The target is a transcriptional regulator of the HxlR family from Bacteroidales. Its binding site is mostly helical, a stretch of hydrophobic side chains with charged residues around the edge.

Target sequence: MNRTTIEDAVFPDCPIRNIMARISDKWSLLVIYTLDKSEKEPVRFKELQRQIPDISQKMLTVTLRTLEEDGYVTRTIYPEVPPRVEYSLTERAKSLLPHINSLIGWALENAGAIIKDRKEANRR

The starting design is an 85-residue minibinder: SEAEKLKEQSDDKLIELIENVKDFIKKLEAEDDKKELKKLLKKFKKEAKKMLKELAKYGVEDNLLMGRLLVNYAADKYKKKMAAQ

Folding the sequences together gives this model.
Amino acid sequence: MNRTTIEDAVFPDCPIRNIMARISDKWSLLVIYTLDKSEKEPVRFKELQRQIPDISQKMLTVTLRTLEEDGYVTRTIYPEVPPRVEYSLTERAKSLLPHINSLIGWALENAGAIIKDRKEANRR
Amino acid sequence: SEAEKLKEQSDDKLIELIENVKDFIKKLEAEDDKKELKKLLKKFKKEAKKMLKELAKYGVEDNLLMGRLLVNYAADKYKKKMAAQ
């Protein structure tokens, strides 16, 4: 089962919360941004890893699998020797980007104040 | 504690990066010359790279990844500005 059992049972019609949680994963957003700005699409696994500093091969693999499962990324295998595997954004992912950009712009304006407020709350 | 000091230093550096991104975007919007826009990007990337290295040293992973996301957002703003010129 790839969902939270208790939350799904109590709130069976809350797929939006699940979608929000999965797209707000920090690695997922970086992969989507990296694919979107790539000059050459589709992009090879090692090129993606090179462009995302500090991501492990295991973490990139898991992140790409999650994105593929949710229909944000297409994985294409070319039967060369050795096989070439490449990734690209789907139309679903491209339609999501303006909303992500809007949220990040909001966060940019508010993050400083939010961090300061959190520090004050923790001092109490 | 040492962990609390590192967290505070990390938060302060992230705030500094946020202000740097905001200043960069403001300068992008005010500038129309492609050569000057490229100079703005070069300066921004150099300073952002330094700030990201400091964020990595503090070891607060969420702040580091937020910083990387903000730098990507800034790069996207530059790309769109250049395409409009």
């Amino acid at each position: 089962m790839n969902r939270t059992t208790i939350e799904d049972a109590v709130f069976p019609d809350c797929p939006i919360r699940n979608i929000m949680a999965r797209i707000s994963d920090k690695w997922s957003l970086l992969v989507i941004y990296t694919l979107d700005k790539s000059e050459k699409e589709p992009v090879r696994f090692k090129e993606l890893q090179r462009q995302i500093p500090d991501i492990s091969q295991k973490m990139l693999t898991v992140t790409l699998r999650t994105l593929e499962e949710d229909g944000y990324v297409t994985r294409t295998i070319y039967p060369e020797v050795p096989p070439r595997v490449e990734y690209s954004l789907t139309e679903r992912a491209k339609s999501l980007l303006p909303h992500i950009n809007s949220l990040i712009g909001w966060a940019l304006e508010n993050a400083g104040a939010i961090i300061k407020d959190r520090k004050e709350a923790n001092r109490r | 504690s040492e962990a609390e000091k590192l967290k505070e230093q990390s938060d302060d550096k992230l705030i500094e990066l946020i202000e740097n991104v905001k200043d960069f975007i403001k300068k992008l919007e005010a500038e129309d010359d492609k050569k000057e826009l490229k100079k703005l990007l070069k300066k921004f990337k150099k300073e952002a790279k330094k700030m990201l290295k400091e964020l990595a040293k503090y070891g607060v992973e969420d702040n580091l990844l937020m910083g990387r996301l903000l730098v990507n957002y800034a790069a996207d703003k530059y790309k769109k500005k250049m395409a409009a010129q």

All structures and outcomes here are computed predictions, and real binding may differ. Binder helix 1 lies against target L108, I115 and K119, while helix 3 runs from target K26 and W27 across L30 and Y33 to I104. Each round edits the parent sequence, meaning the best design so far.

According to the prediction, the first variant, R68M, binds about as well as the parent sequence. The arginine on helix 3 rests on target P53 and forms a salt bridge with D54. Methionine keeps P53 and trades the charge pair for packing against target W27 and L30, while binder D62 loses its salt bridge to target K26. The gains and losses may simply cancel, and R68 stays.

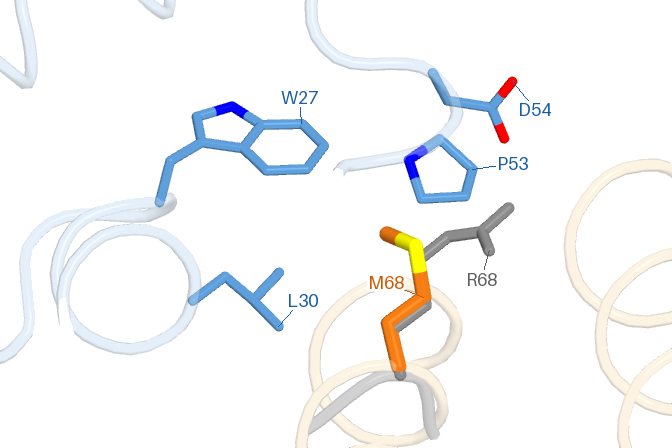
R68M, with the old side chain in gray, the new one in orange, and target W27, L30, P53 and D54 in blue. These views use one predicted model apiece and draw its polar contacts as dashes; the text counts only contacts that most of the models share.

K22V, on helix 1, also roughly matches the parent sequence in predicted binding. Lysine and valine both touch target L108, suggesting that the contact needs only some aliphatic carbon. Binder M66 picks up target K26, and binder D11 leaves target I115 and K119.

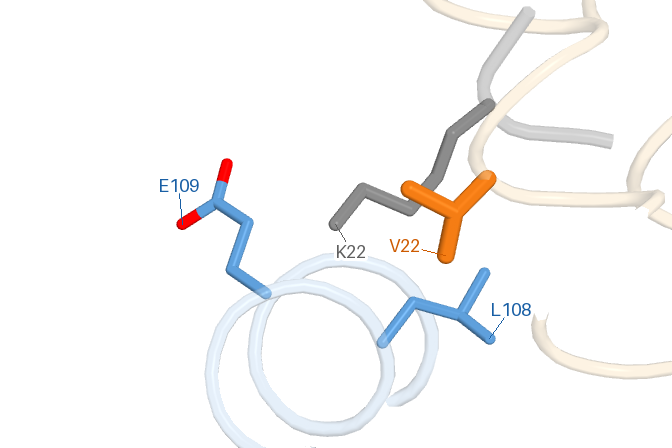
K22V beside target L108 and E109.

After L65F, the computed affinity is about the same. Leucine on helix 3 lies against target K26 and W27, whereas the ring meets K26 and L30, and binder D62 again loses its salt bridge. There appears to be room for a larger hydrophobe, but no reward for it.

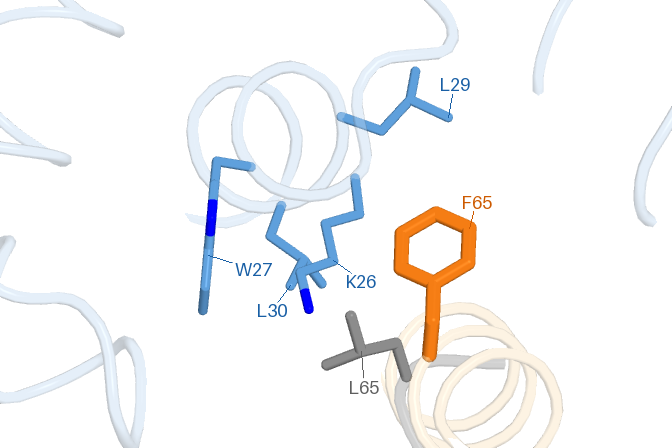
L65F with target K26, W27, L29 and L30.

Following R68Y, the binder is expected to hold about as tightly as the parent sequence. Tyrosine replaces the salt bridge to target D54 with a hydrogen bond and leans on L30 instead of P53. The bridge from binder D62 goes too. Position 68 seems able to serve this edge of the site with quite different chemistries.

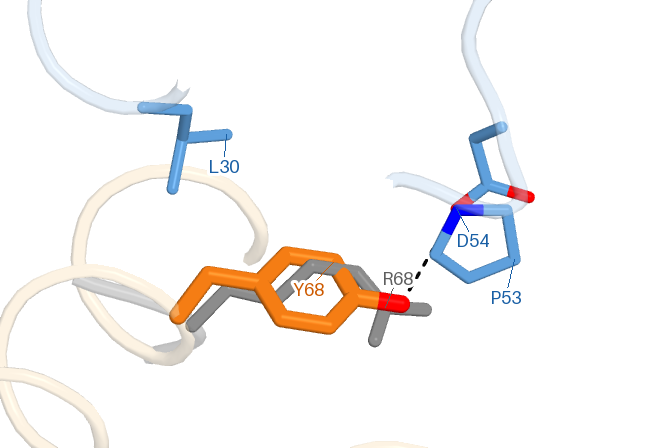
R68Y near target L30, P53 and D54.

Take D11Y+L65D next. It hurts predicted binding. Tyrosine on helix 1 keeps the aspartate's contacts with target I115 and K119. Binder D65 gives up target W27 and forms a salt bridge with K26, which binder D62 no longer does. New packing by binder L70 on target L108 and binder D76 on target Y33 does not make up the difference. I suspect the cost of stripping water from a carboxylate where leucine sat, though the two edits cannot be separated.

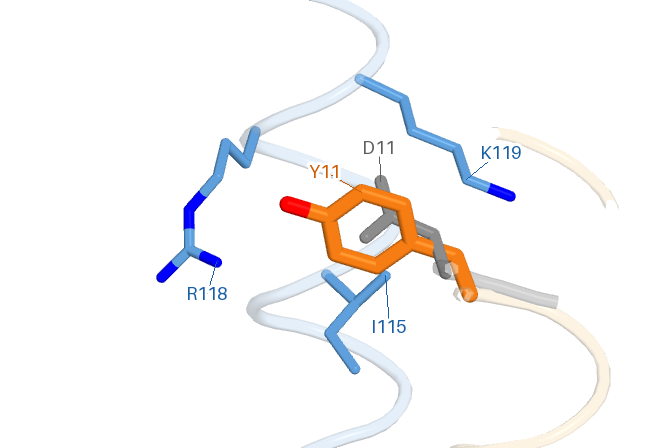
D11Y with target I115, R118 and K119.

The D11Q+L65E variant is predicted to bind worse than the parent sequence. Glutamine only grazes target I115 and K119, and glutamate keeps target K26 but loses W27, although binder L70 again gains target L108. Both pairs with an acid at 65 fare poorly, which fits a preference for a hydrophobe there, but the edits at 11 may contribute.

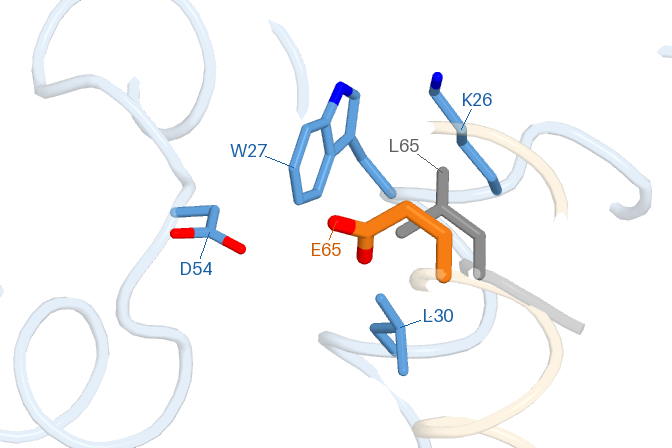
L65E among target K26, W27, L30 and D54.

D76Y stands about level with the parent sequence in modelled binding. On helix 3, it removes a negative charge close to target D36 and lays a ring against N101, while binder D11 slips off target I115 and K119. Relieving that repulsion looks attractive but brings no net gain, so the starting design remains the parent sequence.

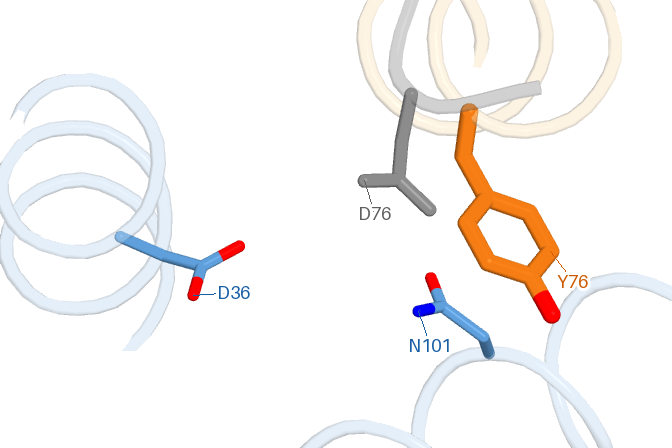
D76Y with target D36 and N101.

After L70F, the predicted affinity is much higher. The leucine on helix 3 hardly reaches target I104 and L108, whereas phenylalanine settles against both and against A107. The larger ring probably fills space along this hydrophobic helix face that leucine leaves open. Binder K22 also gains target E109. The improvement comes despite the loss of binder D62's salt bridge, binder L65's contact with target W27, and binder N72's hydrogen bond to target K37. L70F is carried forward.

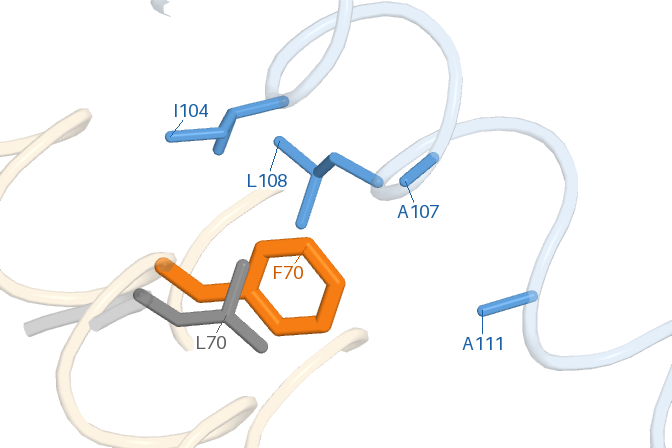
L70F against target I104, A107, L108 and A111.

With L65I+K79R, the binder is expected to bind more tightly. In the parent sequence, L65 touches only target K26; isoleucine adds W27 and L30. Farther along helix 3, K79 pairs with target E39, whereas arginine lies against the like-charged K37. Binder L64, R68 and L69 also gain contacts with target D54, P53 and L30, respectively. The added hydrophobic packing looks the likelier cause, but neither edit is tested alone. Both enter the parent sequence.

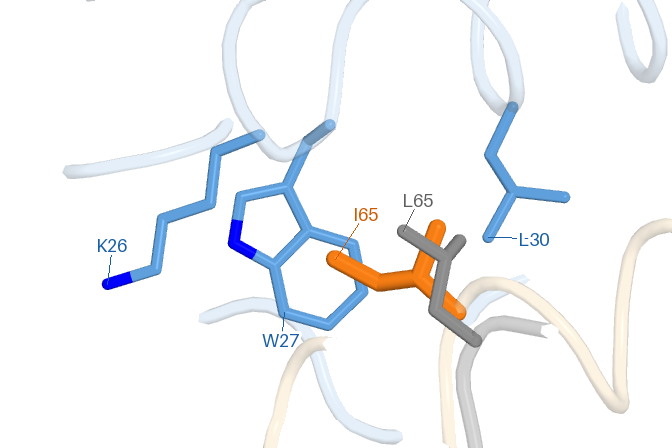
L65I with target K26, W27 and L30.

Now consider F70V. It badly hurts predicted binding. Valine keeps target L108 but no longer reaches I104 or A107. Elsewhere, binder D76 loses its salt bridge with target K37 and sits near the like charge of D36, and binder D11 leaves target I115. With leucine and valine both well behind phenylalanine, the reach and broad face of the ring seem to be what count. F70 stays.

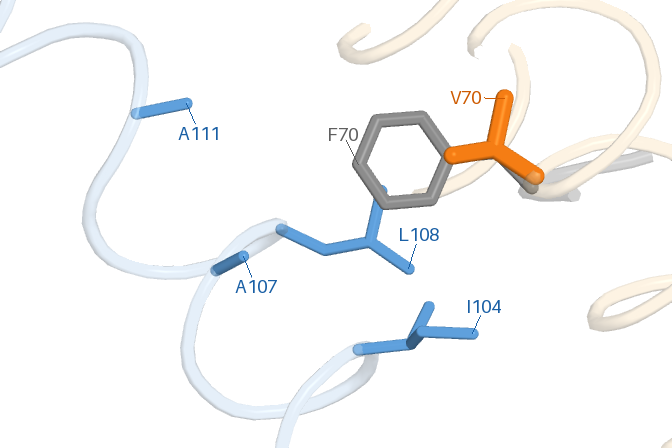
F70V facing target I104, A107, L108 and A111.

According to the prediction, the N72L variant binds better than the parent sequence. Both side chains sit on helix 3 against target Y33, so the contacts alone do not explain the gain. The asparagine has already lost its hydrogen bond to target K37, and leucine plausibly covers the aromatic ring without the cost of shielding an amide from water. N72L is kept.

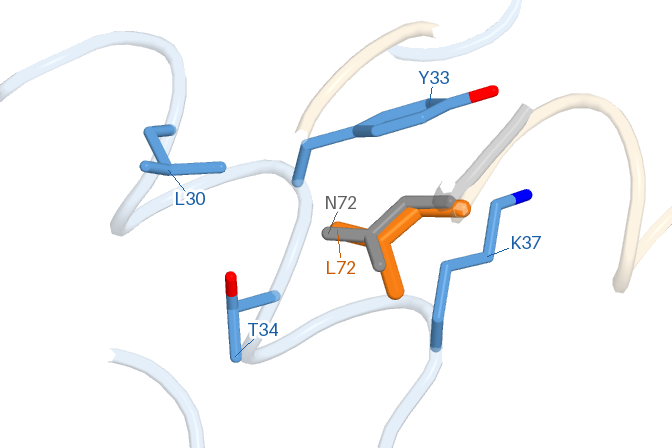
N72L beside target L30, Y33, T34 and K37.

Set against this new parent sequence, D62R comes out about even in computed binding. The aspartate, early in helix 3, now only brushes target K26, and arginine finds no lasting partner. Tolerating a charge reversal suggests that the position contributes little.

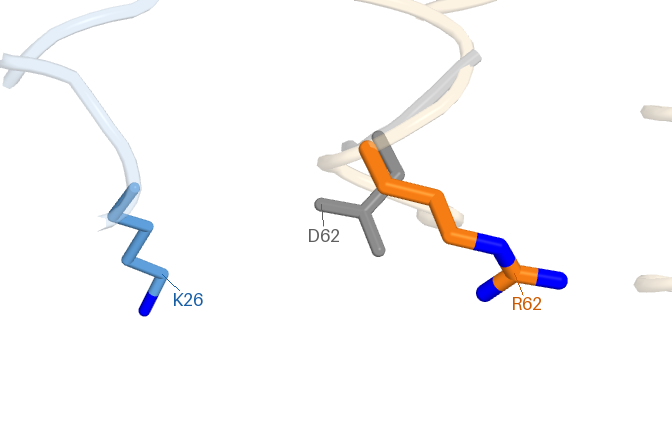
D62R near target K26.

After I18V, the modelled affinity is essentially unchanged. Isoleucine on helix 1 spans target L108 and A111, and the shorter valine holds only L108. Binder D11 also loses target K119, and binder I15 loses target K116. These contacts appear dispensable, but nothing is gained, so I18 remains.

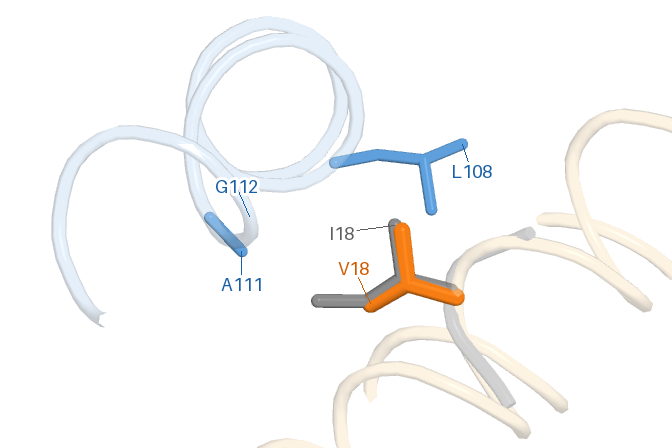
I18V with target L108, A111 and G112.

Following E61F, binding is expected to be about as tight as in the parent sequence. The glutamate on helix 3 lies along target K26 and W27 and pairs with the lysine's charge. Phenylalanine preserves the packing without the salt bridge, perhaps compensating with its greater nonpolar surface. Binder R79 gains a hydrogen bond to the backbone of target K37, and binder D11 loses target K119. The edit is not kept.

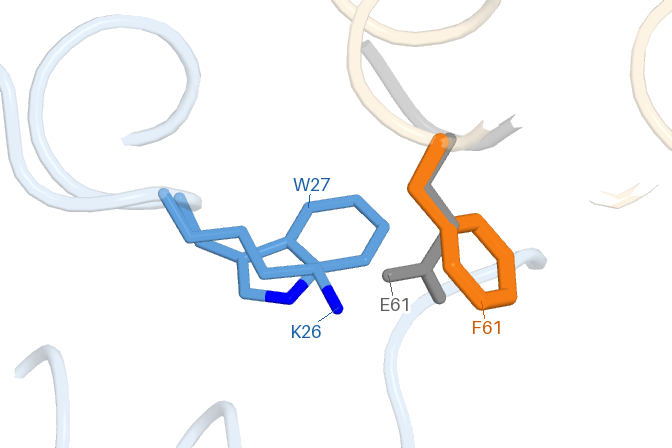
E61F alongside target K26 and W27.

Turn to L69F. It makes little difference to predicted binding. This helix 3 position sits in the middle of the site, and either side chain contacts target L29, L30, Y33 and I104. Around it, binder I18 loses target A111, binder E61 loses its packing on target K26, and binder R79 exchanges its charge clash with target K37 for a backbone hydrogen bond. The ring seems to fit without improving on leucine, which stays.

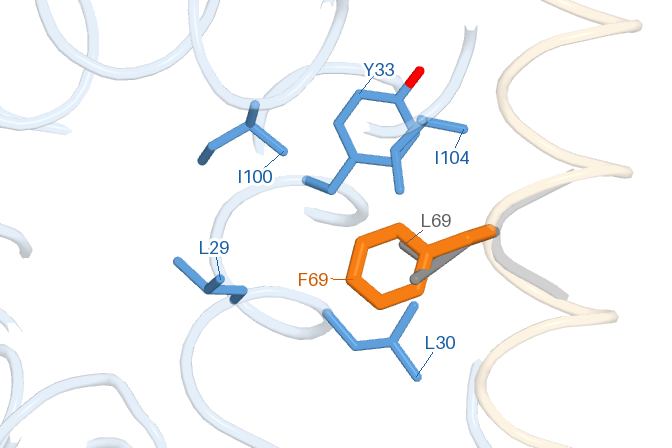
L69F among target L29, L30, Y33, I100 and I104.

The prediction has L69I binding worse than the parent sequence. Isoleucine meets the same target residues as leucine, so the local contacts offer no explanation. Binder D62 regains its bridge to target K26, but on helix 1, D11 loses target I115 and K119, and I15 loses target K116. Since leucine and phenylalanine both work, branching at the beta carbon may sit awkwardly here and alter how the binder seats.

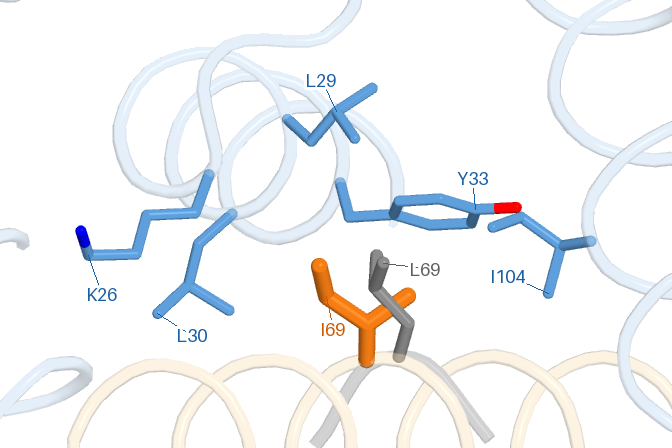
L69I with target K26, L29, L30, Y33 and I104.

I65M underperforms the parent sequence in computed binding. Methionine still touches target K26, W27 and L30, but binder E61 comes off target W27 and binder L69 off target I104. Hydrophobicity alone is apparently not enough, and the compact, less flexible isoleucine may hold its neighbours in place better.

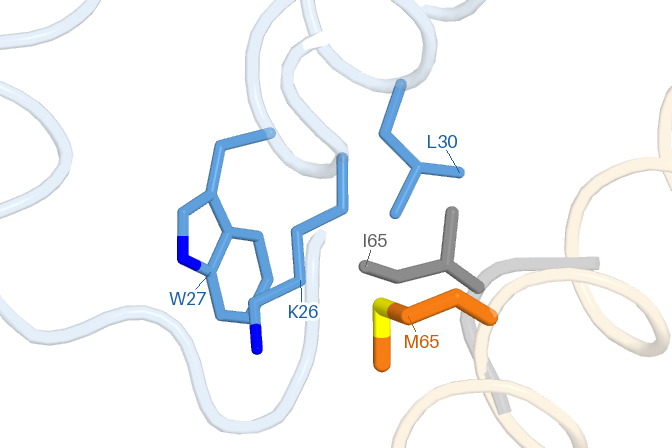
I65M next to target K26, W27 and L30.

The best design overall is therefore L65I+L70F+N72L+K79R. It is predicted to bind far better than the start, and its interface is modelled with confidence.

Final sequence: SEAEKLKEQSDDKLIELIENVKDFIKKLEAEDDKKELKKLLKKFKKEAKKMLKELAKYGVEDNLIMGRLFVLYAADKYRKKMAAQ

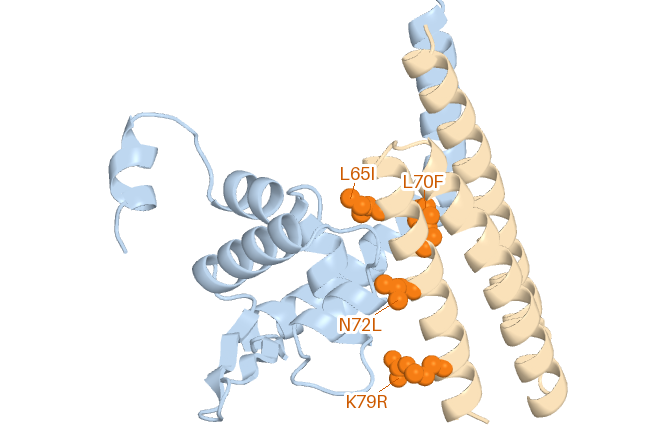
The whole final complex, with the target in pale blue, the binder in pale orange, and side chains that differ from the start as orange spheres.

For this target, the predictions favor a well-fitted hydrophobic face on binder helix 3. The strongest preference is for phenylalanine at 70, reaching target I104, A107 and L108. Position 69 takes leucine or phenylalanine against target L29, L30, Y33 and I104, and 72 prefers leucine to asparagine over target Y33. At 65, isoleucine is favored against target K26, W27 and L30, although its gain over leucine is seen only together with K79R. Helix 1 adds aliphatic cover for target L108 and I115, with some latitude at binder 18 and 22.

The charged rim seems more forgiving, since the single edits at binder 61, 62, 68 and 76 hardly move predicted binding. What the predictions discourage is a smaller side chain at 70, isoleucine at 69, methionine in place of isoleucine at 65 and, judging only from paired edits, an acid at 65.